Mutating a nanobody against phosphoglycerate mutase

The target is the 2,3-diphosphoglycerate-dependent phosphoglycerate mutase from Eubacteriales.

Target sequence: MEKVLCMNKKIYLIRHGKIDIGNEKRYLGITDLSLDHEGIAQAKFLKSYFKQIPIEKIFTSPLTRCLQTTKIICEEKKQIFIPIKEFTEINMGIWENKPISYIKKNFPQAYEDRGGNLGSFIPPEGESFNQLASRVLLAFDSIVDRYARNIMIVAHAGVNRVILSYILGLSIEDIFSIQQPYGCVNELICNDANKKWEYKRLI

Starting nanobody, numbered sequentially along the chain: EVQLVESGGGLVQPGRSLTLSCAASGSTLSGYTVGWYRQAPGKQRELVAAISRRVIHYADSVKGRFTISRDNAKNSIYLQMNSLRPEDTALYYCARIDTGEEGRYYWGQGTQVTVSS

Predicted structure:
């Protein structure tokens, strides 16, 4: 294996553009919503931003909001992108698309259990953040290892927070301290085989 | 195309240990996620342990008892299974997971582990 794989390549980790969730916060994971008009505008801004930046491979979550963001970014690059099932957002199970207020009111013990055990809590028919981290980090590490030049990953707040917590050495219990606004771009630089990472948010 | 061959299965008493080996040929394991899966009769195949270059994952049921390791020079992975229980009885498969361009799993034929008193 060539030893250039971690030297000075950049990983662009992007959150999809804005979606319309209505007037209160909801648990959204695998619920498949499309970009709203602001989200499309955000993706068009990213298209311009990346126009002159060479990217060897482009990966995306297979959920519609990520596919749409990626399709718009790639319109002028004449590049294919590869959907990666492992980058699908956390499955919130029966909590999917329910207002946070609804869960807090109707299932207060479960709400508190998640708050105290973010990594291990599993919503019924869903998955935990530890399970998310497992599939996401294994895929991320493999992709980083395989490609020598810049790569792009378009995914979700949960997926990105898991990757960033790994990069920064943070506990899964602290991932919500990592801000991931719609359309954000995180730049990760792998400096060498000692696995040291540099991180900054560009957008 | 990568070929995977498992070995080291057998019949053991509860509390004993086994080491499973998976040797790859035809292509490298380096740069790929590889793992051990198991399938008990009448159950779905489940992930036991997986390893990439920098990341290791264990199923909750085996944490603290099983250890996955990788030897890239020998193009092999191993599963050390300590404190075996009857519920660990299964056909154990090695897999290479081609995340990325192909998005494909390559499976071995499996090796049987039976834990019986």
């Amino acid at each position: 294996m060539e030893k250039v794989l971690c030297m000075n390549k950049k990983i662009y980790l992007i959150r999809h553009g804005k979606i319309d969730i209505g007037n209160e916060k909801r648990y959204l994971g695998i619920t498949d919503l499309s970009l709203d008009h602001e989200g499309i505008a955000q993706a068009k801004f990213l298209k311009s931003y990346f126009k002159q930046i060479p990217i060897e491979k482009i990966f995306t979550s297979p959920l519609t909001r990520c596919l749409q963001t990626t399709k718009i970014i790639c319109e002028e690059k004449k590049q294919i992108f590869i959907p990666i099932k492992e980058f699908t957002e956390i499955n919130m199970g029966i909590w999917e698309n329910k207002p946070i207020s609804y869960i807090k009111k109707n299932f207060p013990q479960a709400y508190e259990d998640r708050g105290g055990n973010l990594g291990s809590f599993i919503p019924p028919e869903g998955e935990s953040f530890n399970q998310l981290a497992s599939r996401v980090l294994l895929a991320f590490d493999s992709i980083v290892d395989r490609y020598a030049r810049n790569i792009m990953i378009v995914a979700h707040a949960g997926v990105n927070r898991v990757i960033l917590s790994y990069i920064l050495g943070l506990s899964i219990e602290d991932i919500f301290s990592i801000q991931q606004p719609y359309g954000c771009v995180n730049e990760l630089i792998c400096n060498d085989a000692n696995k040291k990472w540099e991180y900054k948010r560009l957008i | 195309e990568v070929q995977l061959v498992e070995s080291g299965g057998g019949l053991v008493q509860p509390g004993r240990s086994l080491t499973l080996s998976c040797a790859a040929s035809g292509s490298t394991l380096s740069g790929y996620t590889v793992g051990w899966y198991r399938q008990a009769p009448g159950k779905q195949r489940e992930l036991v342990a997986a390893i990439s270059r920098r990341v290791i994952h264990y199923a909750d049921s085996v944490k603290g008892r099983f250890t996955i390791s990788r030897d890239n020079a020998k193009n092999s992975i191993y599963l050390q299974m300590n404190s075996l229980r009857p519920e660990d009885t299964a056909l154990y498969y090695c897999a290479r997971i081609d995340t990325g361009e192909e998005g494909r799993y390559y499976w071995g034929q499996g090796t049987q582990v039976t834990v019986s008193s």

All structures and binding outcomes here are computed predictions, untested by experiment.

What happens if the nanobody's CDR1 gains a methyl group through Gly31Ala? The starting design, our parent sequence, has no reliable placement on the target, so none of its residues has known partners.

Result: The predicted effect is negative. The placement stays uncertain, leaving no contacts to explain why.

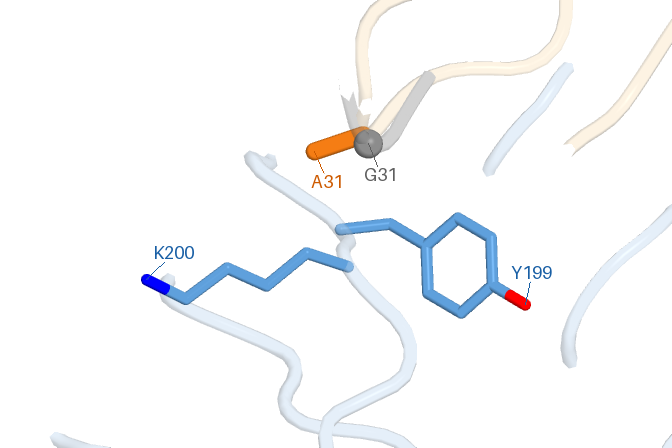
Gly31Ala near target Tyr199 and Lys200, with the parent overlaid on the variant's pose, the old residue gray, the new one orange and the target's residues blue. Here and below, any dashes link polar atoms that lie close in one sampled model; the text goes by what most predictions agree on, which may be fewer bonds.

What about two CDR2 mutations together, Ile51Leu and Arg54Phe, which reshape one hydrophobic side chain and trade a positive charge for a ring?

Result: Predicted affinity falls. No dependable pose emerges, and the effects of the two mutations cannot be separated.

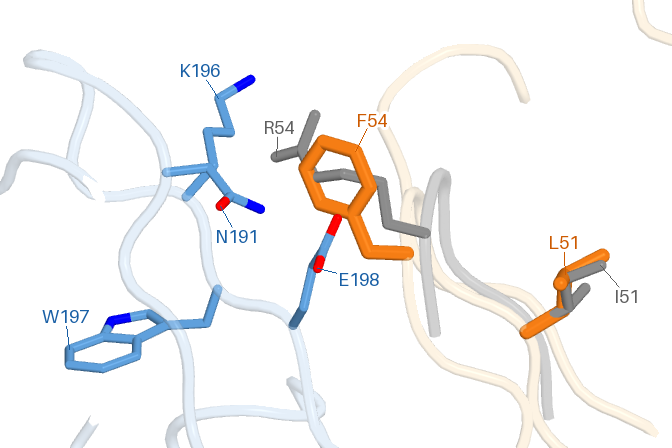
Ile51Leu and Arg54Phe near target Asn191, Lys196, Trp197 and Glu198, with the parent overlaid on the variant's pose.

How does CDR1 respond when Tyr32Ala removes an aromatic ring?

Result: Here the predicted effect is negative. With neither version reliably docked, the ring's role is unclear.

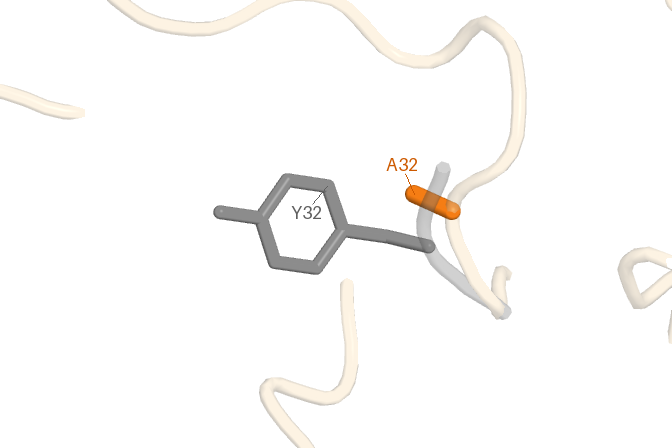
Tyr32Ala, with the parent overlaid on the variant's pose and no target residue nearby.

And if Ser52Tyr adds a ring to CDR2?

Result: Predicted affinity falls, and the nanobody still has no settled site.

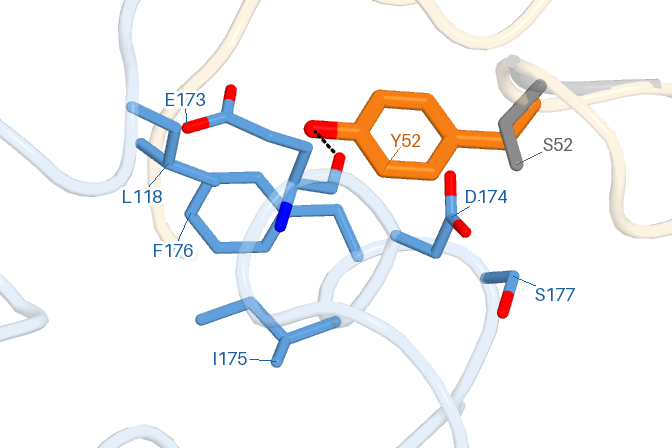
Ser52Tyr near target Leu118 and Glu173 through Ser177, with the parent overlaid on the variant's pose.

What does Gly31Tyr do, putting a large side chain where CDR1 has none?

Result: The predicted effect is negative. Since alanine and tyrosine both fare worse, glycine's flexibility may matter, though there is no trustworthy pose to support this.

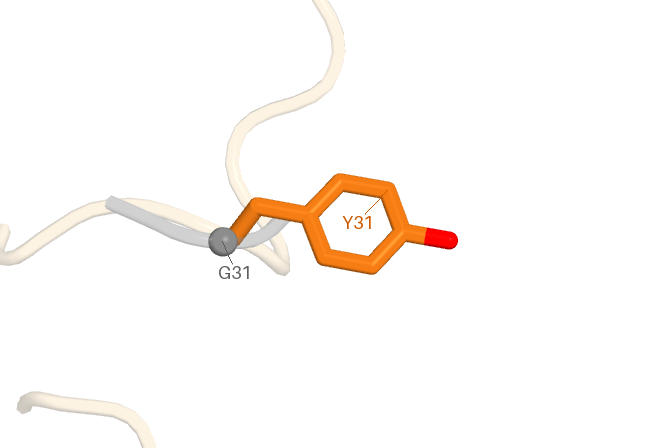
Gly31Tyr, with the parent overlaid on the variant's pose and no target residue nearby.

Suppose Val55His puts a polar ring in place of a small hydrophobic group in CDR2. What follows?

Result: Predicted affinity is about unchanged and the pose remains unresolved. The parent sequence is retained.

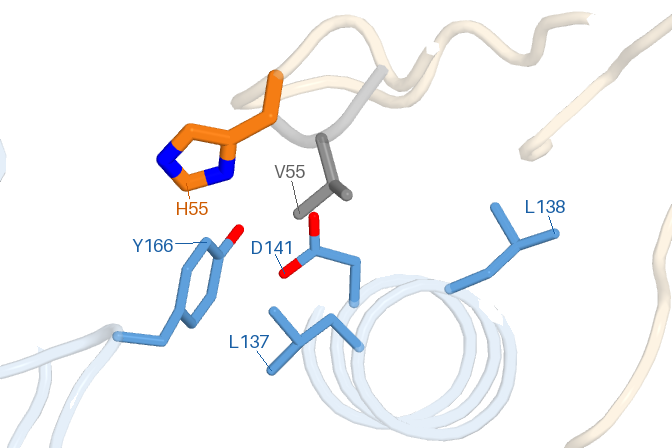
Val55His with target Leu137, Leu138, Asp141 and Tyr166.

What if Asp98Phe swaps a negative charge in CDR3 for a hydrophobic ring?

Result: The variant falls below the parent in predicted affinity, with no reliable contacts to suggest a cause.

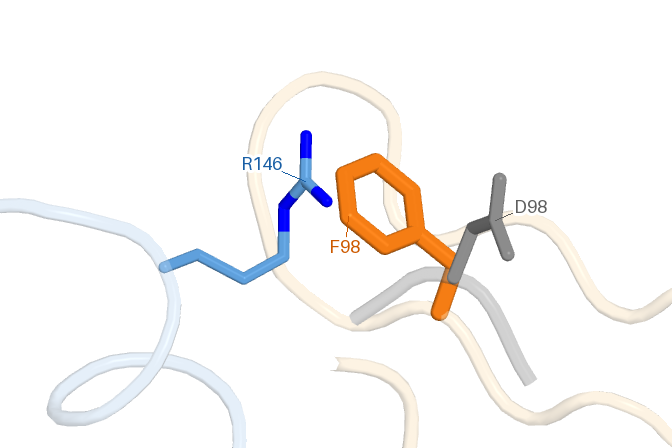
Asp98Phe with target Arg146.

What if His57Val swaps a polar ring in CDR2 for a small hydrophobic group?

Result: Predicted affinity rises sharply, and this variant becomes the parent sequence. The nanobody now has a well-defined pose, with Val57 resting against target Ser134 and Leu138. These lie one helical turn apart, and a compact nonpolar side chain probably fits that surface better than histidine does.

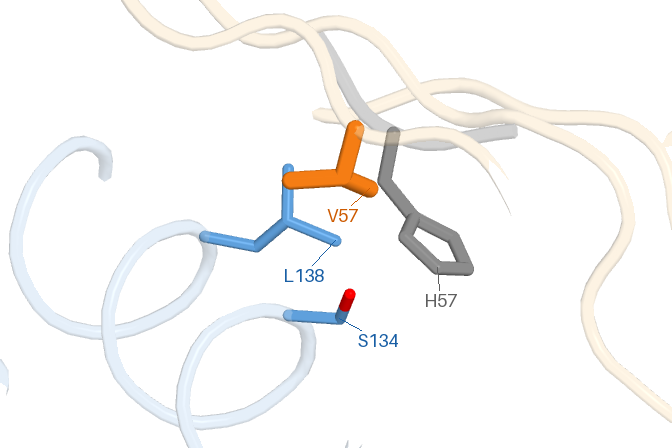
His57Val with target Ser134 and Leu138.

With Val57 touching target Ser134 and Leu138, what comes of the long, positively charged side chain of Val57Lys?

Result: The predicted effect is strongly negative, and the defined pose is lost. A likely reason is the cost of stripping water from a charge beside a leucine.

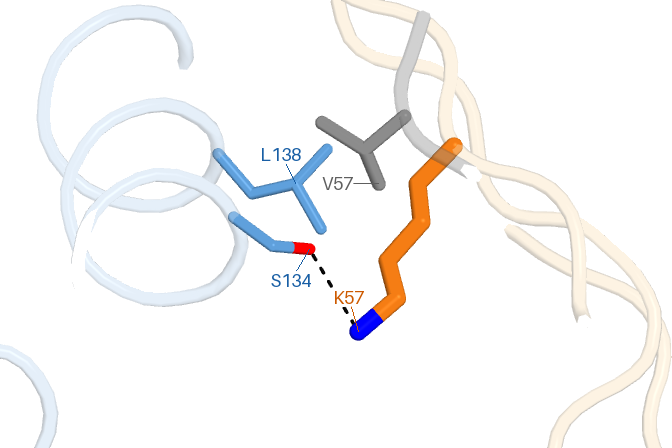
Val57Lys with target Ser134 and Leu138.

How about Val57Leu together with Thr99Tyr in CDR3? Val57 meets target Ser134 and Leu138, while Thr99 touches target Ile84, Ala139 and Ile143, hydrogen-bonds to Ser142 and has a backbone hydrogen bond with Arg146.

Result: Predicted affinity falls. Leu57 keeps valine's partners and Tyr99 lies against target Ile84, Glu86, Ala139, Ser142 and Ile143, but the nanobody shifts. Its Tyr32 and Thr33 gain hydrogen bonds to target Arg146 and Ser142, respectively. Meanwhile Arg54 loses a salt bridge to target Asp145, Val55 leaves target Tyr166, and framework Asp60 loses a hydrogen bond to target Asn130. Either mutation could be responsible.

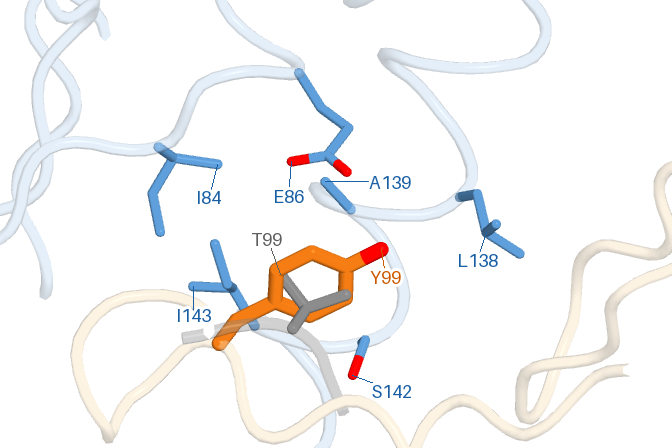
Thr99Tyr with target Ile84, Glu86, Leu138, Ala139, Ser142 and Ile143.

The nanobody's Val55 sits against target Leu137, Asp141 and Tyr166, with a backbone hydrogen bond to Asp141. What does lengthening it through Val55Met do?

Result: The predicted effect is negative. Met55 touches the same residues but lacks the backbone bond. Although nanobody Tyr105 gains a hydrogen bond to target Glu86, Val57 parts from target Ser134 and Thr99 loses its backbone bond with target Arg146. The extra length may disturb the fit.

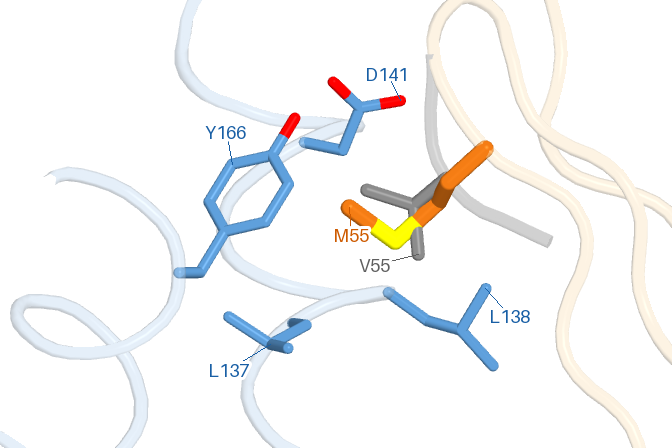
Val55Met with target Leu137, Leu138, Asp141 and Tyr166.

How does a short, acidic side chain fare where valine meets target Ser134 and Leu138, as in Val57Asp?

Result: Predicted affinity falls steeply, and the nanobody can no longer be placed reliably. Charges of both signs fare badly, suggesting that this spot favors a nonpolar group.

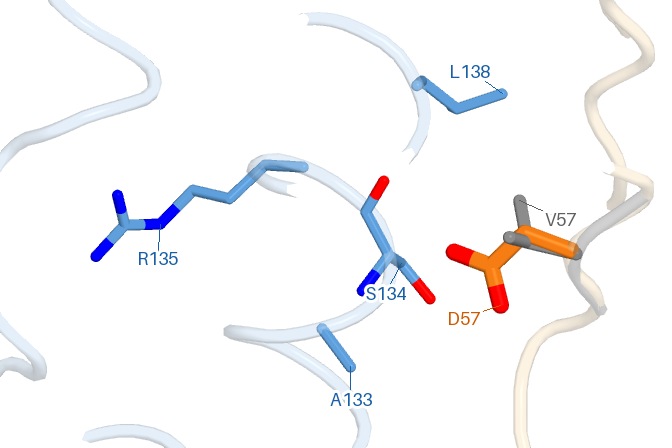
Val57Asp overlaid on the parent's pose, with target Ala133, Ser134, Arg135 and Leu138.

Gly103 in CDR3 makes no consistent contact with the target. What would you expect from Gly103Ser?

Result: The predicted effect is positive, and the mutation joins the parent sequence. Ser103 hydrogen-bonds to target Glu86. A hydroxyl is a good donor for a carboxylate, so it plausibly adds an interaction with little crowding.

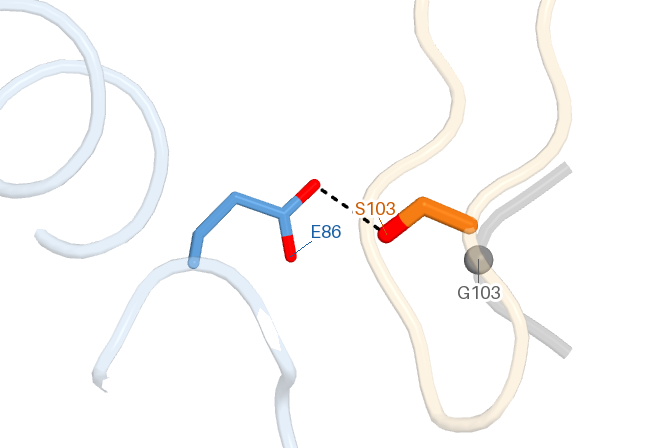
Gly103Ser with target Glu86.

What of Thr33Gln with Arg54Tyr? Thr33 in CDR1 touches target Leu138. Arg54 lies against target Asp141, shares a backbone hydrogen bond with it, and forms salt bridges to both Asp141 and Asp145.

Result: There is a large fall in predicted affinity. Gln33 still touches target Leu138, and Tyr54 keeps the backbone bond and meets target Lys195, but the salt bridges vanish. Despite new packing elsewhere, Asp60 separates from target Asn130 and Thr99 from target Ala139. Removing a positive charge beside an acidic patch is a plausible cause, though Gln33 may contribute.

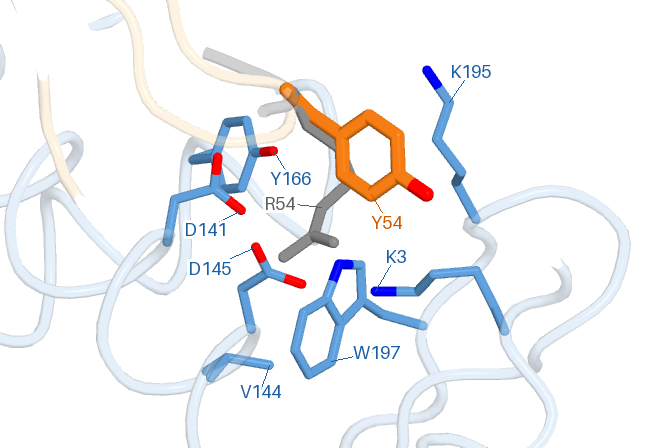
Arg54Tyr with target residues including Asp141, Asp145 and Lys195.

In the current parent, Thr99 touches target Ala139 and Ile143, and Glu101 touches Pro83 in a target loop. What happens when Thr99Tyr and Glu101Phe bring two rings into CDR3?

Result: Predicted affinity rises, and both mutations are carried forward. Tyr99 spreads over target Glu86, Leu138, Ala139 and Ser142, with a backbone hydrogen bond to Arg146. Phe101 rests on target Pro83, and Thr33 gains a hydrogen bond to target Ser142. Aromatic rings often pair well with proline, and tyrosine covers more surface than threonine. Still, neither mutation is tested alone, and Thr99Tyr also appears in the poorer variant with Val57Leu, so the credit belongs to the pair.

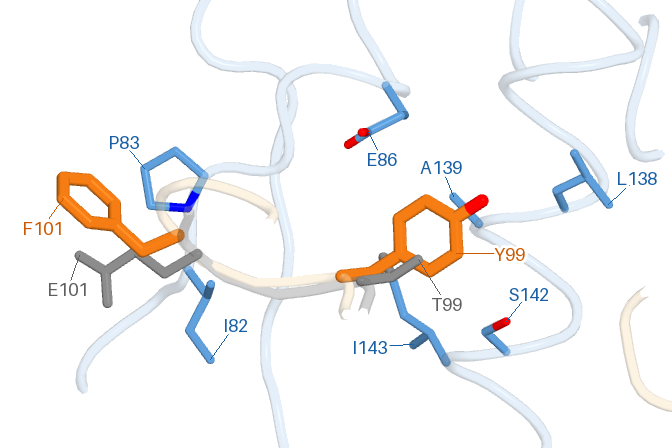
Thr99Tyr and Glu101Phe with target residues including Pro83, Glu86, Leu138, Ala139 and Ser142.

Val55 still contacts target Leu137, Asp141 and Tyr166. How does the broad ring system of Val55Trp fare there?

Result: The predicted effect is strongly negative, and no convincing pose remains. Tryptophan is probably too bulky for the space.

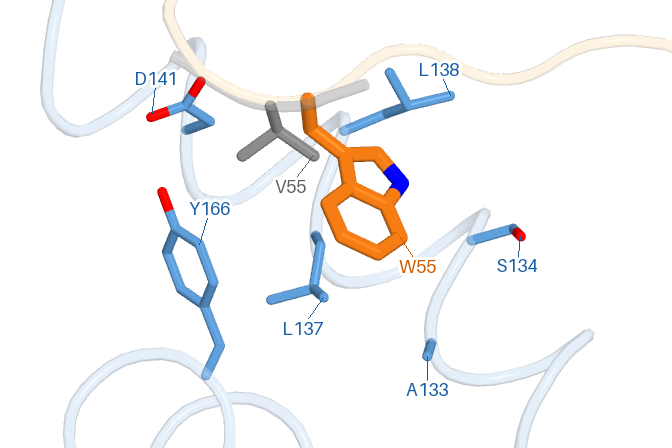
Val55Trp with target residues including Leu137, Asp141 and Tyr166.

And what if Val55Gln offers those same target residues a polar amide?

Result: Predicted affinity falls a long way, even though Gln55 keeps valine's contacts and adds a hydrogen bond to target Tyr166. Elsewhere Tyr99 reaches target Ile143, but Asp60 loses target Asn130 and Phe101 loses target Pro83. The new bond may not repay the cost of burying a longer, polar group and unsettling distant contacts.

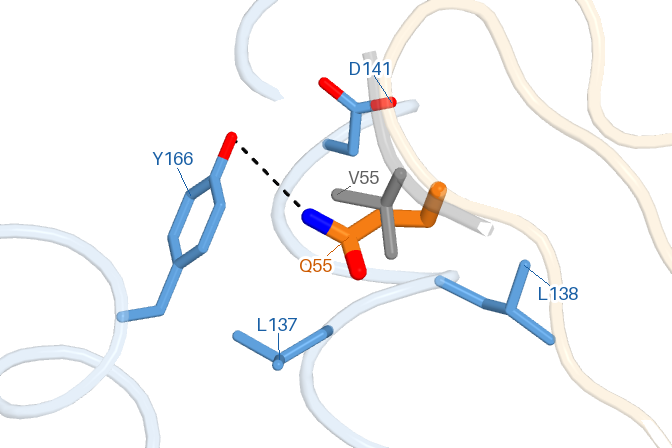
Val55Gln with target Leu137, Leu138, Asp141 and Tyr166.

The best design of the series carries His57Val, Thr99Tyr, Glu101Phe and Gly103Ser, and its predicted affinity is far above that of the start.

Final sequence: EVQLVESGGGLVQPGRSLTLSCAASGSTLSGYTVGWYRQAPGKQRELVAAISRRVIVYADSVKGRFTISRDNAKNSIYLQMNSLRPEDTALYYCARIDYGFESRYYWGQGTQVTVSS

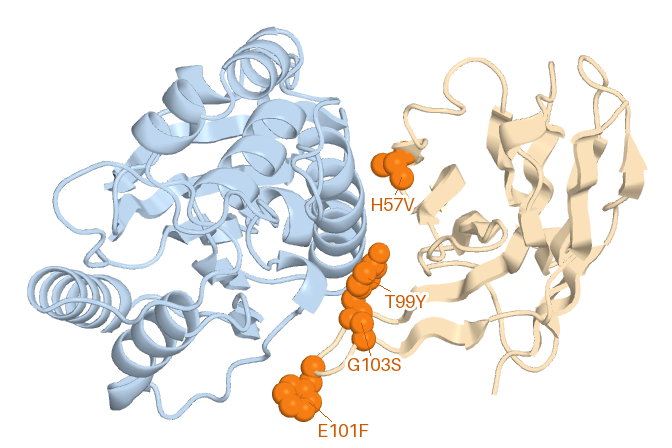
The final complex, with the target pale blue, the nanobody pale orange and the side chains that differ from the start as orange spheres.

So what does this target want from a binder? The predictions favor compact hydrophobic side chains in CDR2, with Val57 against target Ser134 and Leu138, and Val55 against target Leu137, Asp141 and Tyr166. Beside them, they favor polar and positive partners for the target's acids: Ser52 hydrogen-bonds to target Asp141, Arg53 forms a salt bridge with target Asp145, and Arg54 pairs with target Asp141 and Asp192. The nanobody's Thr33 and Ala50 help cover target Leu138, while its Asp60 bonds to target Asn130.

In CDR3, the favored combination is the aromatic pair Tyr99 and Phe101, lying on the target's helical surface and Pro83, with Ser103 and Tyr105 hydrogen-bonding to target Glu86. The predictions argue against histidine or a charge at nanobody position 57, against longer or bulkier replacements for Val55 in the docked design and, less certainly, against giving up Arg54.